Mutations in an antibody Fv against acyl carrier protein

The starting design is an antibody Fv modelled against a largely helical, acidic face of acyl carrier protein from Lactobacillales. All structures and outcomes here are computed predictions, not laboratory measurements. Numbering is sequential along each chain.

Target: MLPTNTTVEIVSQLLVERFGVDENKVGNDLVFSRDLGADSLDIIEVVMQLEDKFEIRIADDDLENIQTMGDLVRIIDHEVASK

Starting design: VH: QVQLVQSGAEVKKPGASVKVSCKASGYTFTHDSIHWVRQAPGQGLEWMGRIKLRNGDTKYAPRLQDRVTMTRDTSTSTVYMELSSLRSEDTAVYYCARTLSDEDFGMDVWGQGTTVTVSS VL: DVVMTQSPLSLPVTLGQPASISCKSSQSRHSHRLSKFLNWFQQRPGQSPRRLIYKASNRASGVPDRFSGSGSGTDFTLKISRVEAEDVGVYYCMQGLEIPPTFGQGTRLEIK

Here is the predicted structure of the unmutated complex.
Amino acid sequence: MLPTNTTVEIVSQLLVERFGVDENKVGNDLVFSRDLGADSLDIIEVVMQLEDKFEIRIADDDLENIQTMGDLVRIIDHEVASK
Amino acid sequence: QVQLVQSGAEVKKPGASVKVSCKASGYTFTHDSIHWVRQAPGQGLEWMGRIKLRNGDTKYAPRLQDRVTMTRDTSTSTVYMELSSLRSEDTAVYYCARTLSDEDFGMDVWGQGTTVTVSS
Amino acid sequence: DVVMTQSPLSLPVTLGQPASISCKSSQSRHSHRLSKFLNWFQQRPGQSPRRLIYKASNRASGVPDRFSGSGSGTDFTLKISRVEAEDVGVYYCMQGLEIPPTFGQGTRLEIK
């Protein structure tokens, strides 16, 4: 997968592993519902794995605004910077 | 009046496969999921997996994932659960249950159950 | 797997008296979300399960108001204010937060 541990790279690897999507189709513009067929429960499952990985807690209000991988990466970066 | 009607009882030998159907009526296959839950005689409930009706996406219980396959036929509003390499401990009643996409595994409508007996 | 532990496992009740069933989850890290995915089912003898409660406290359509659910975190309760003969059966809690969804062992309610 990617050789570094940036937020983008970590999230990308998780999405490839969970959804079986092509690495070439994963990036900040990826739309969870359109591109992965993910519903709200799928997003919560992804979020919980990332909370564990980054040792953070993402507020439910922020979850409501997650539509793209970029949305998720921004929220994670914010939470990591704030701890 | 949403209904899930399952196929009839099955008797199988160890090592065989079984395929149970679950036909939905009273609504159009759209955004919901169909779950499969089984219950061995005198025992509790065990989740087996689910299939999303919109795109056929599946998730299976880890301890069954090597033996279970779920498929759908949108033209007949039917889902199928196939369990292979049957063992005597697979003897159970098999239920299908509906979850609306925003119900978070609620399983608001259940089929009548299909008894599968595995005996040598 | 998240373990859901019910108590009691056997619950004999006199008609017209209240009943209470406890359900506790082994989930701790994400327990603040658990109530949104906590369900209660009733299974009458010889029948399919029927959903009673979803999201810990909401009654499903057609469920009598003598049934109520409560709880948060890892501890949840189903109550029946006045038990009727048709309430005989097995009651299950279920968590749907983590795959696989898991059920409690069941509580058998009987009229004594």

Heavy F105, light F37 and light L97 cover a hydrophobic patch formed by target L41, I44 and M48. Around it, heavy K52 forms salt bridges with target D39 and D42, and heavy K59 with target E45. In CDR-L1, light R29, H30, R33 and K36 engage target E51, D52 and D60, while light H32 rests against target R57.

Step 1 combines heavy K59R and light H30R. The lysine pairs with target E45 near the like-charged target R18, and the histidine lies against target M48 and hydrogen bonds to E51 and D52. Predicted binding is far weaker. No reliable pose emerges, so contacts cannot explain the loss or assign it to either mutation.

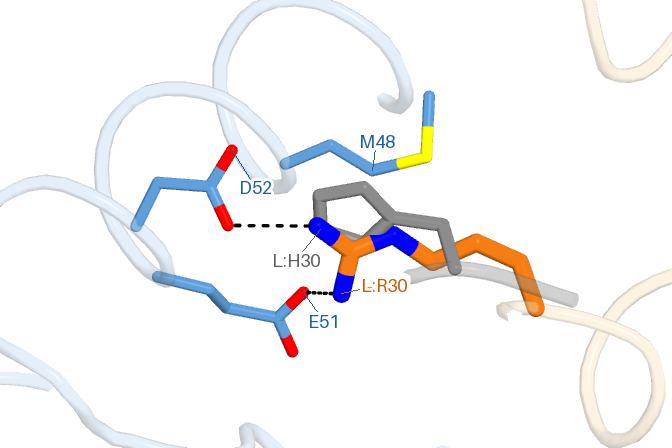
Light H30R is shown with target M48, E51 and D52, with the old side chain gray, the new one orange and target residues blue. These views use one predicted model apiece and draw its polar contacts as dashes; the text follows the consensus of the predictions, so the two can differ.

Step 2 pairs heavy R54N, at a position with no lasting contact, with light K36L, which replaces the partner of target D60. The variant underperforms in silico. Its pose is uncertain; losing the salt bridge is a plausible cause, but this step does not separate the mutations.

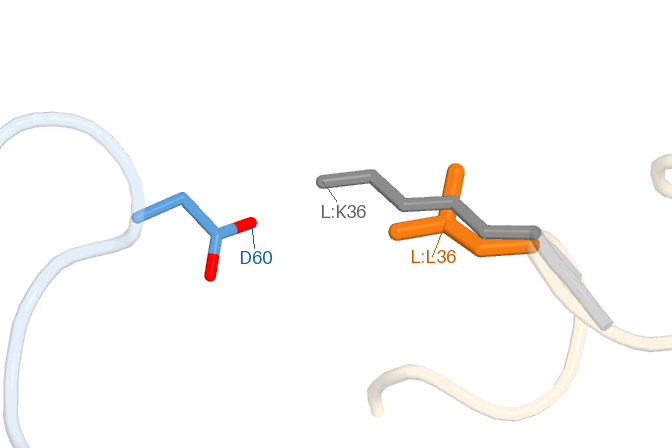
Light K36L is laid onto the earlier design's pose beside target D60.

Step 3 introduces heavy S101L in CDR-H3, where the serine makes no steady contact. Predicted binding is essentially unchanged, and the serine stays. The leucine only grazes target D39 and S40, polar residues that probably offer it little.

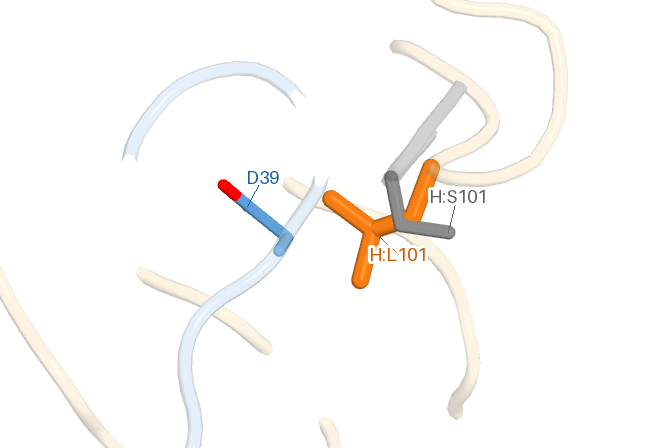
Heavy S101L is shown near target D39.

In step 4, heavy N55G removes a CDR-H2 side chain that does not engage the target. The computed effect is neutral. Glycine makes no contact either, suggesting that the asparagine contributes little, and the mutation is not kept.

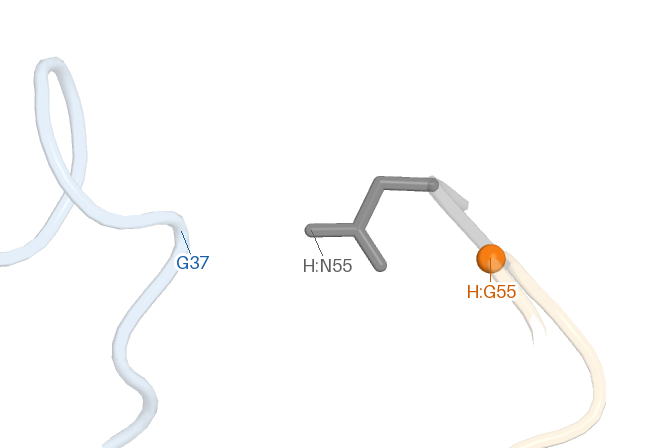
Heavy N55G is shown with target G37.

Step 5, light R33W, replaces an arginine that bridges target E51 and D60 and hydrogen bonds to the backbone of target I58. The mutation is expected to hurt. Tryptophan keeps the backbone bond and spreads over target V47, M48, E51, I58, D60 and L63. Light H32 gains a hydrogen bond to target E51, and light K36 switches from target D60 to E64. The broader packing apparently cannot replace a positive charge between carboxylates.

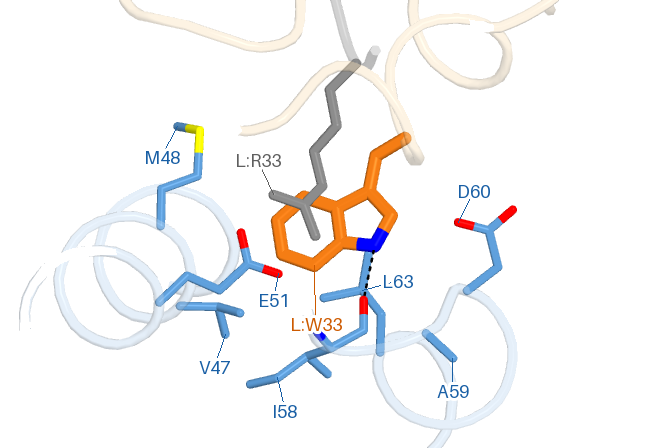
Light R33W is shown among target V47, M48, E51, I58, D60 and L63.

Step 6 tests heavy R54N alone, again replacing an arginine with no consistent partner. Predicted binding holds level, and the working design remains the starting one. The asparagine also stays unengaged. By comparison, light K36L is the likely source of the loss in step 2.

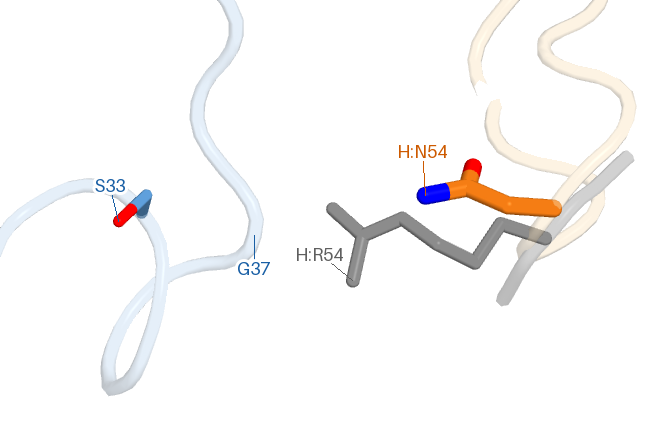
Heavy R54N is shown with target S33 and G37.

Step 7 returns to the unengaged CDR-H3 serine with heavy S101T. It makes no appreciable difference in silico and is set aside. Like leucine, threonine merely brushes target D39 and S40, probably too lightly to matter.

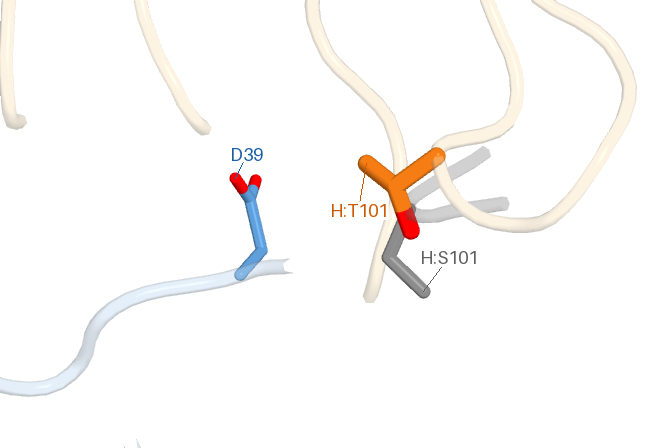
Heavy S101T is shown beside target D39.

Step 8 is light H30F, at the histidine that contacts target M48 and hydrogen bonds to E51 and D52. It is computed to be strongly unfavorable. The variant cannot be placed with confidence, but phenylalanine has no side-chain hydrogen bond donor, so a ring alone seems insufficient beside these acids.

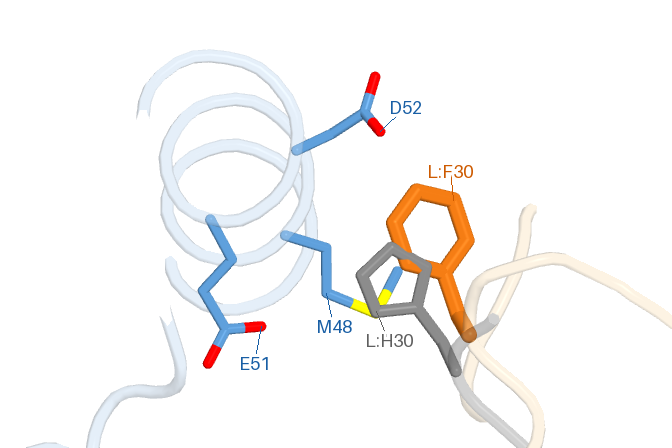
Light H30F is shown with target M48, E51 and D52.

Step 9 combines heavy F105Y and light I99Y. The phenylalanine sits against target L41, and the isoleucine just reaches target E45. Predicted binding is stronger, and both mutations enter the working design. Heavy Y105 retains the packing and adds a hydrogen bond to target S40, whereas light Y99 has no stable contact. The new bond may contribute, but neither mutation can be credited alone.

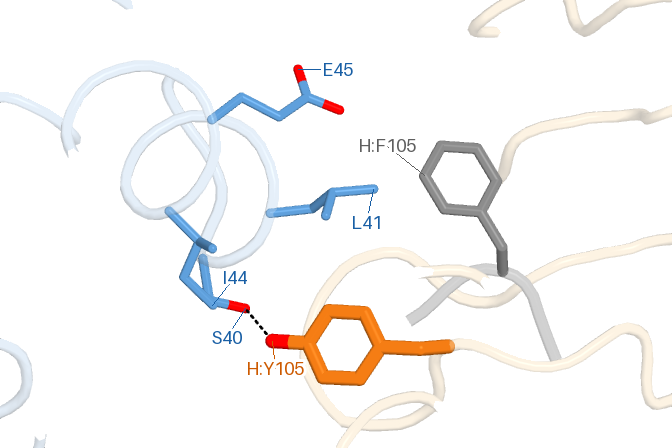
Heavy F105Y is shown with target S40, L41, I44 and E45.

Step 10 makes light R59L in CDR-L2, where the arginine lies away from the target. The prediction scarcely moves, and the mutation is dropped. Leucine is also out of reach, and new packing of light R29 against target E51 brings no evident benefit.

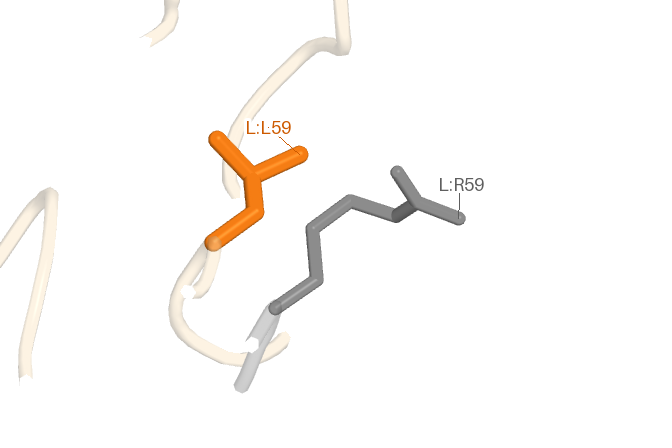
Light R59L is shown with no target residue close enough to draw.

In step 11, heavy Y105L replaces the tyrosine that bonds to target S40 and leans on L41. The variant outperforms the working design in silico and takes its place. Leucine keeps the contact with target L41 without the hydrogen bond, so that bond appears dispensable. An aliphatic side chain may simply fit this hydrophobic spot better.

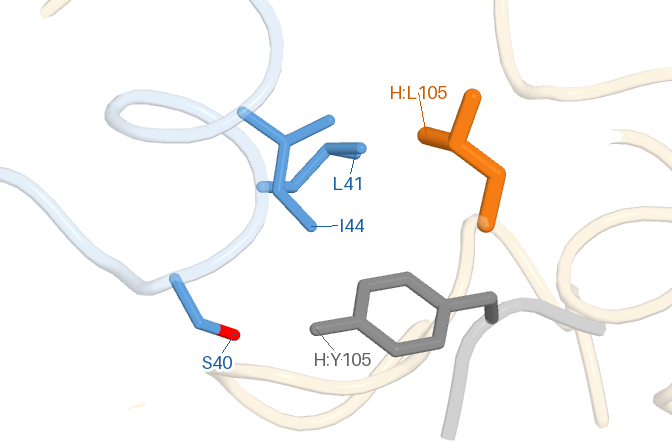
Heavy Y105L is shown with target S40, L41 and I44.

Step 12 joins light R33K and light Y99A. The arginine holds target E51, D60 and the I58 backbone, and the tyrosine now grazes target E45. Together the mutations are expected to hurt badly. No dependable pose results. Lysine keeps the charge but may lack the reach and hydrogen bonding of arginine, although removing the tyrosine ring could also be responsible.

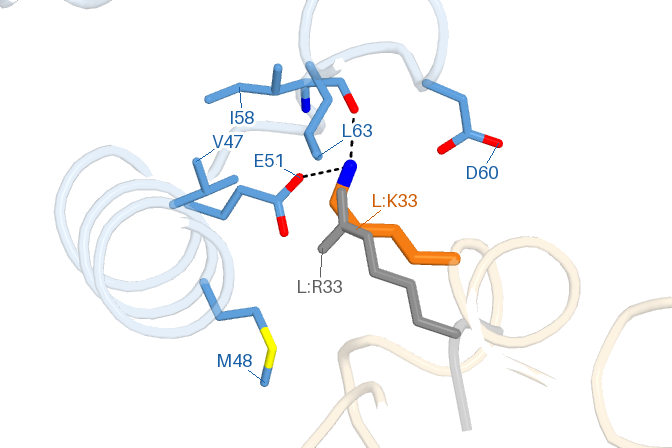
Light R33K is shown among target V47, M48, E51, I58, D60 and L63.

Step 13 introduces light E98F in CDR-L3, where the glutamate has only glancing contact with target M48. The mutation is computed to be favorable and is carried forward. Phenylalanine touches that methionine just as lightly, while the backbone of heavy D102 gains a hydrogen bond to target S40. Local contacts do not explain the gain; removing a negative charge near an acidic target is one possible reason.

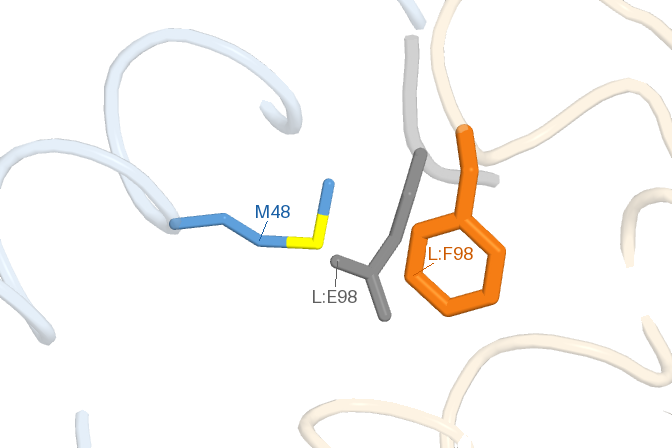
Light E98F is shown beside target M48.

Step 14 combines heavy E103I, at a glutamate that skims target S40, with light R29S, at an arginine paired with target D52. Predicted binding stays about the same, and neither is retained. Neither new residue engages the target. The salt bridge may be worth little, or its loss may be offset by removing the glutamate.

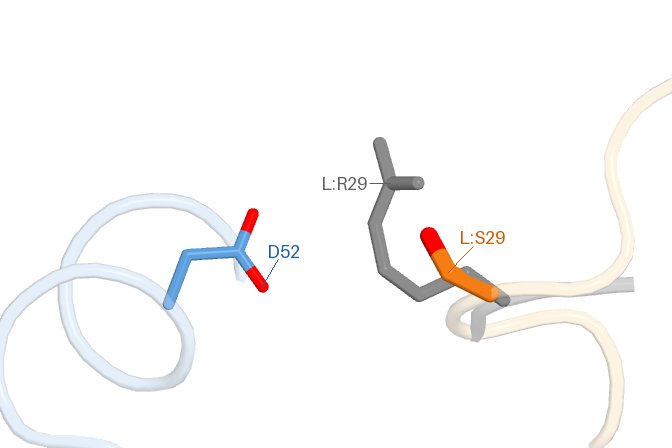
Light R29S is shown with target D52.

Step 15 makes heavy R54S and light H30I. The arginine now brushes target S33 and G37, and the histidine still meets target M48, E51 and D52. This variant underperforms by a wide margin in silico. The serine makes no steady contact, and the isoleucine lies against target M48, Q49 and D52 without hydrogen bonds. The pose shifts, and heavy K52 loses target G37, D39 and D42. Heavy R50 and K59 pick up target D39 and D42, respectively, and light H32 bonds to target E51. The histidine may help hold the original pose, though its effect is not isolated here.

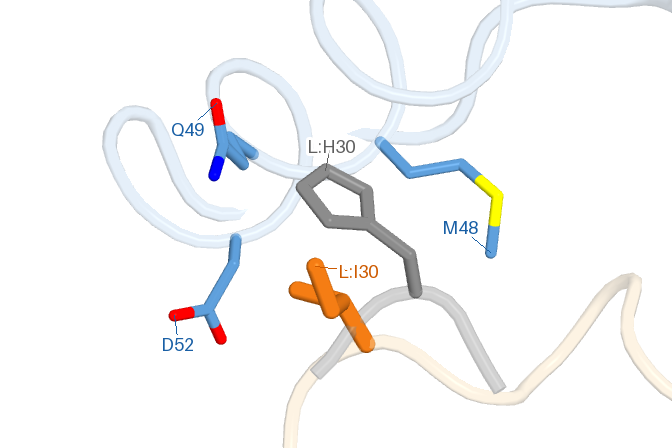
Light H30I is shown with target M48, Q49 and D52, with the old binder laid onto the new pose.

Step 16 couples light R33I with light F37L. The arginine contacts target E51, I58, D60 and now L63, and the phenylalanine covers target L41 and I44. Predicted binding is weaker. Isoleucine rests on target D60, L63 and E64 without salt bridges, leucine hardly reaches target S40, and heavy D102 loses its backbone bond to that serine. Lost charge pairing and lost hydrophobic cover could each contribute.

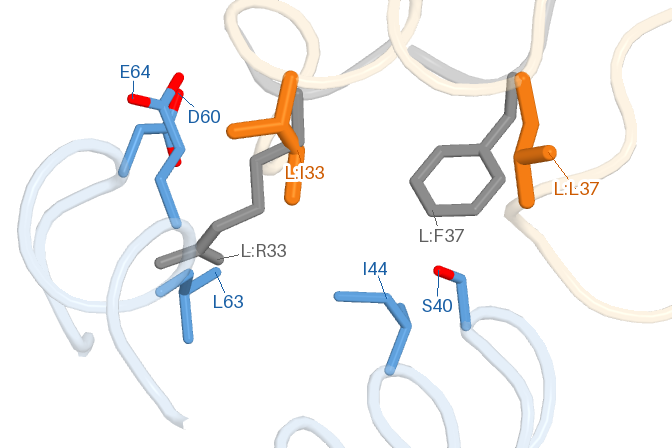
Light R33I and F37L are shown with target S40, I44, D60, L63 and E64, with the old binder laid onto the new pose.

Step 17 applies light H30F to the current working design, whose histidine still bonds to target E51 and D52 beside M48. The mutation is computed to be unfavorable, though by less than in step 8. Phenylalanine fits against the same residues but forms no hydrogen bonds. Heavy S101 gains contact with target D39, while heavy D102 and L105 lose their holds on target S40 and L41. Polar bonding at light position 30 therefore seems to support the wider interface.

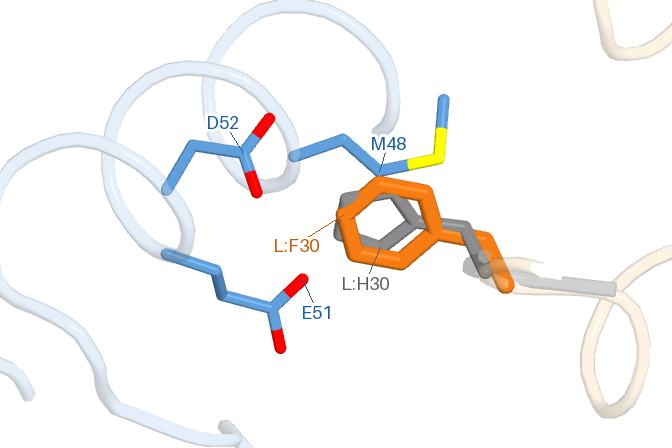
Light H30F is shown beside target M48, E51 and D52.

Step 18 revisits light R59L, where the arginine remains clear of the target. The computed effect is negligible, and the arginine stays. Heavy D102 gains a hydrogen bond to the backbone of target S40, but the leucine makes no contact, consistent with a position outside the interface.

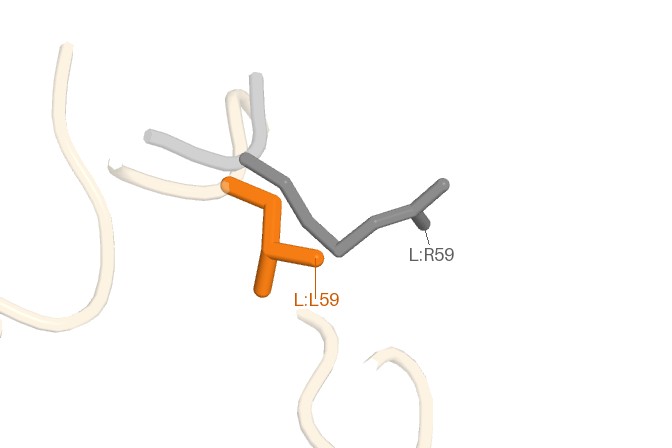
Light R59L is shown with no target residue in drawing range.

The best design is the one reached in step 13, which differs from the start by heavy F105L, light E98F and light I99Y. Its predicted binding is far stronger than that of the starting design, and its interface is modelled with moderate confidence.

Final design: VH: QVQLVQSGAEVKKPGASVKVSCKASGYTFTHDSIHWVRQAPGQGLEWMGRIKLRNGDTKYAPRLQDRVTMTRDTSTSTVYMELSSLRSEDTAVYYCARTLSDEDLGMDVWGQGTTVTVSS VL: DVVMTQSPLSLPVTLGQPASISCKSSQSRHSHRLSKFLNWFQQRPGQSPRRLIYKASNRASGVPDRFSGSGSGTDFTLKISRVEAEDVGVYYCMQGLFYPPTFGQGTRLEIK

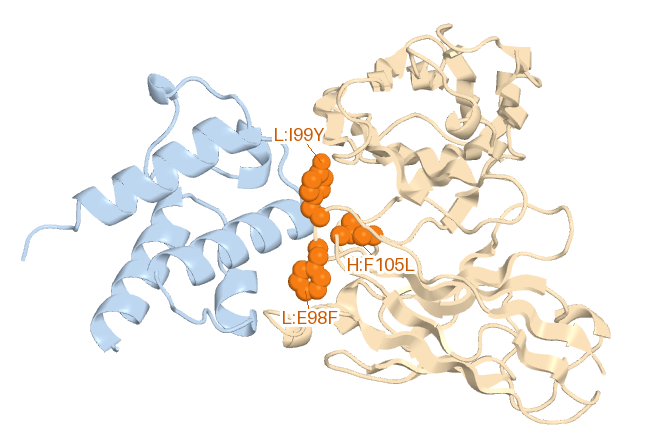
The final complex is shown with the target pale blue, the binder pale orange and side chains that differ from the start as orange spheres.

The predictions favor a binder that covers the hydrophobic patch and meets the surrounding acids with positive charges and hydrogen bond donors. The clearest preferences are histidine at light 30, facing target E51 and D52, and arginine at light 33, spanning target E51 and D60. Light K36 also appears worth keeping, although its salt bridge is not among the final contacts. Heavy R50, K52 and K59 supply charge for target D39, D42 and E45, but none is tested alone.

Against target L41, leucine is the favored residue at heavy 105, with light F37 and L97 completing the nonpolar cover. Phenylalanine is preferred to glutamate at light 98, while the separate value of light Y99 is unresolved. Single mutations at heavy 54, 55 and 101 and light 59 make little predicted difference. Above all, the predictions argue against exchanging the polar side chains at light 30 and 33 for hydrophobic bulk, even when it touches more of the target.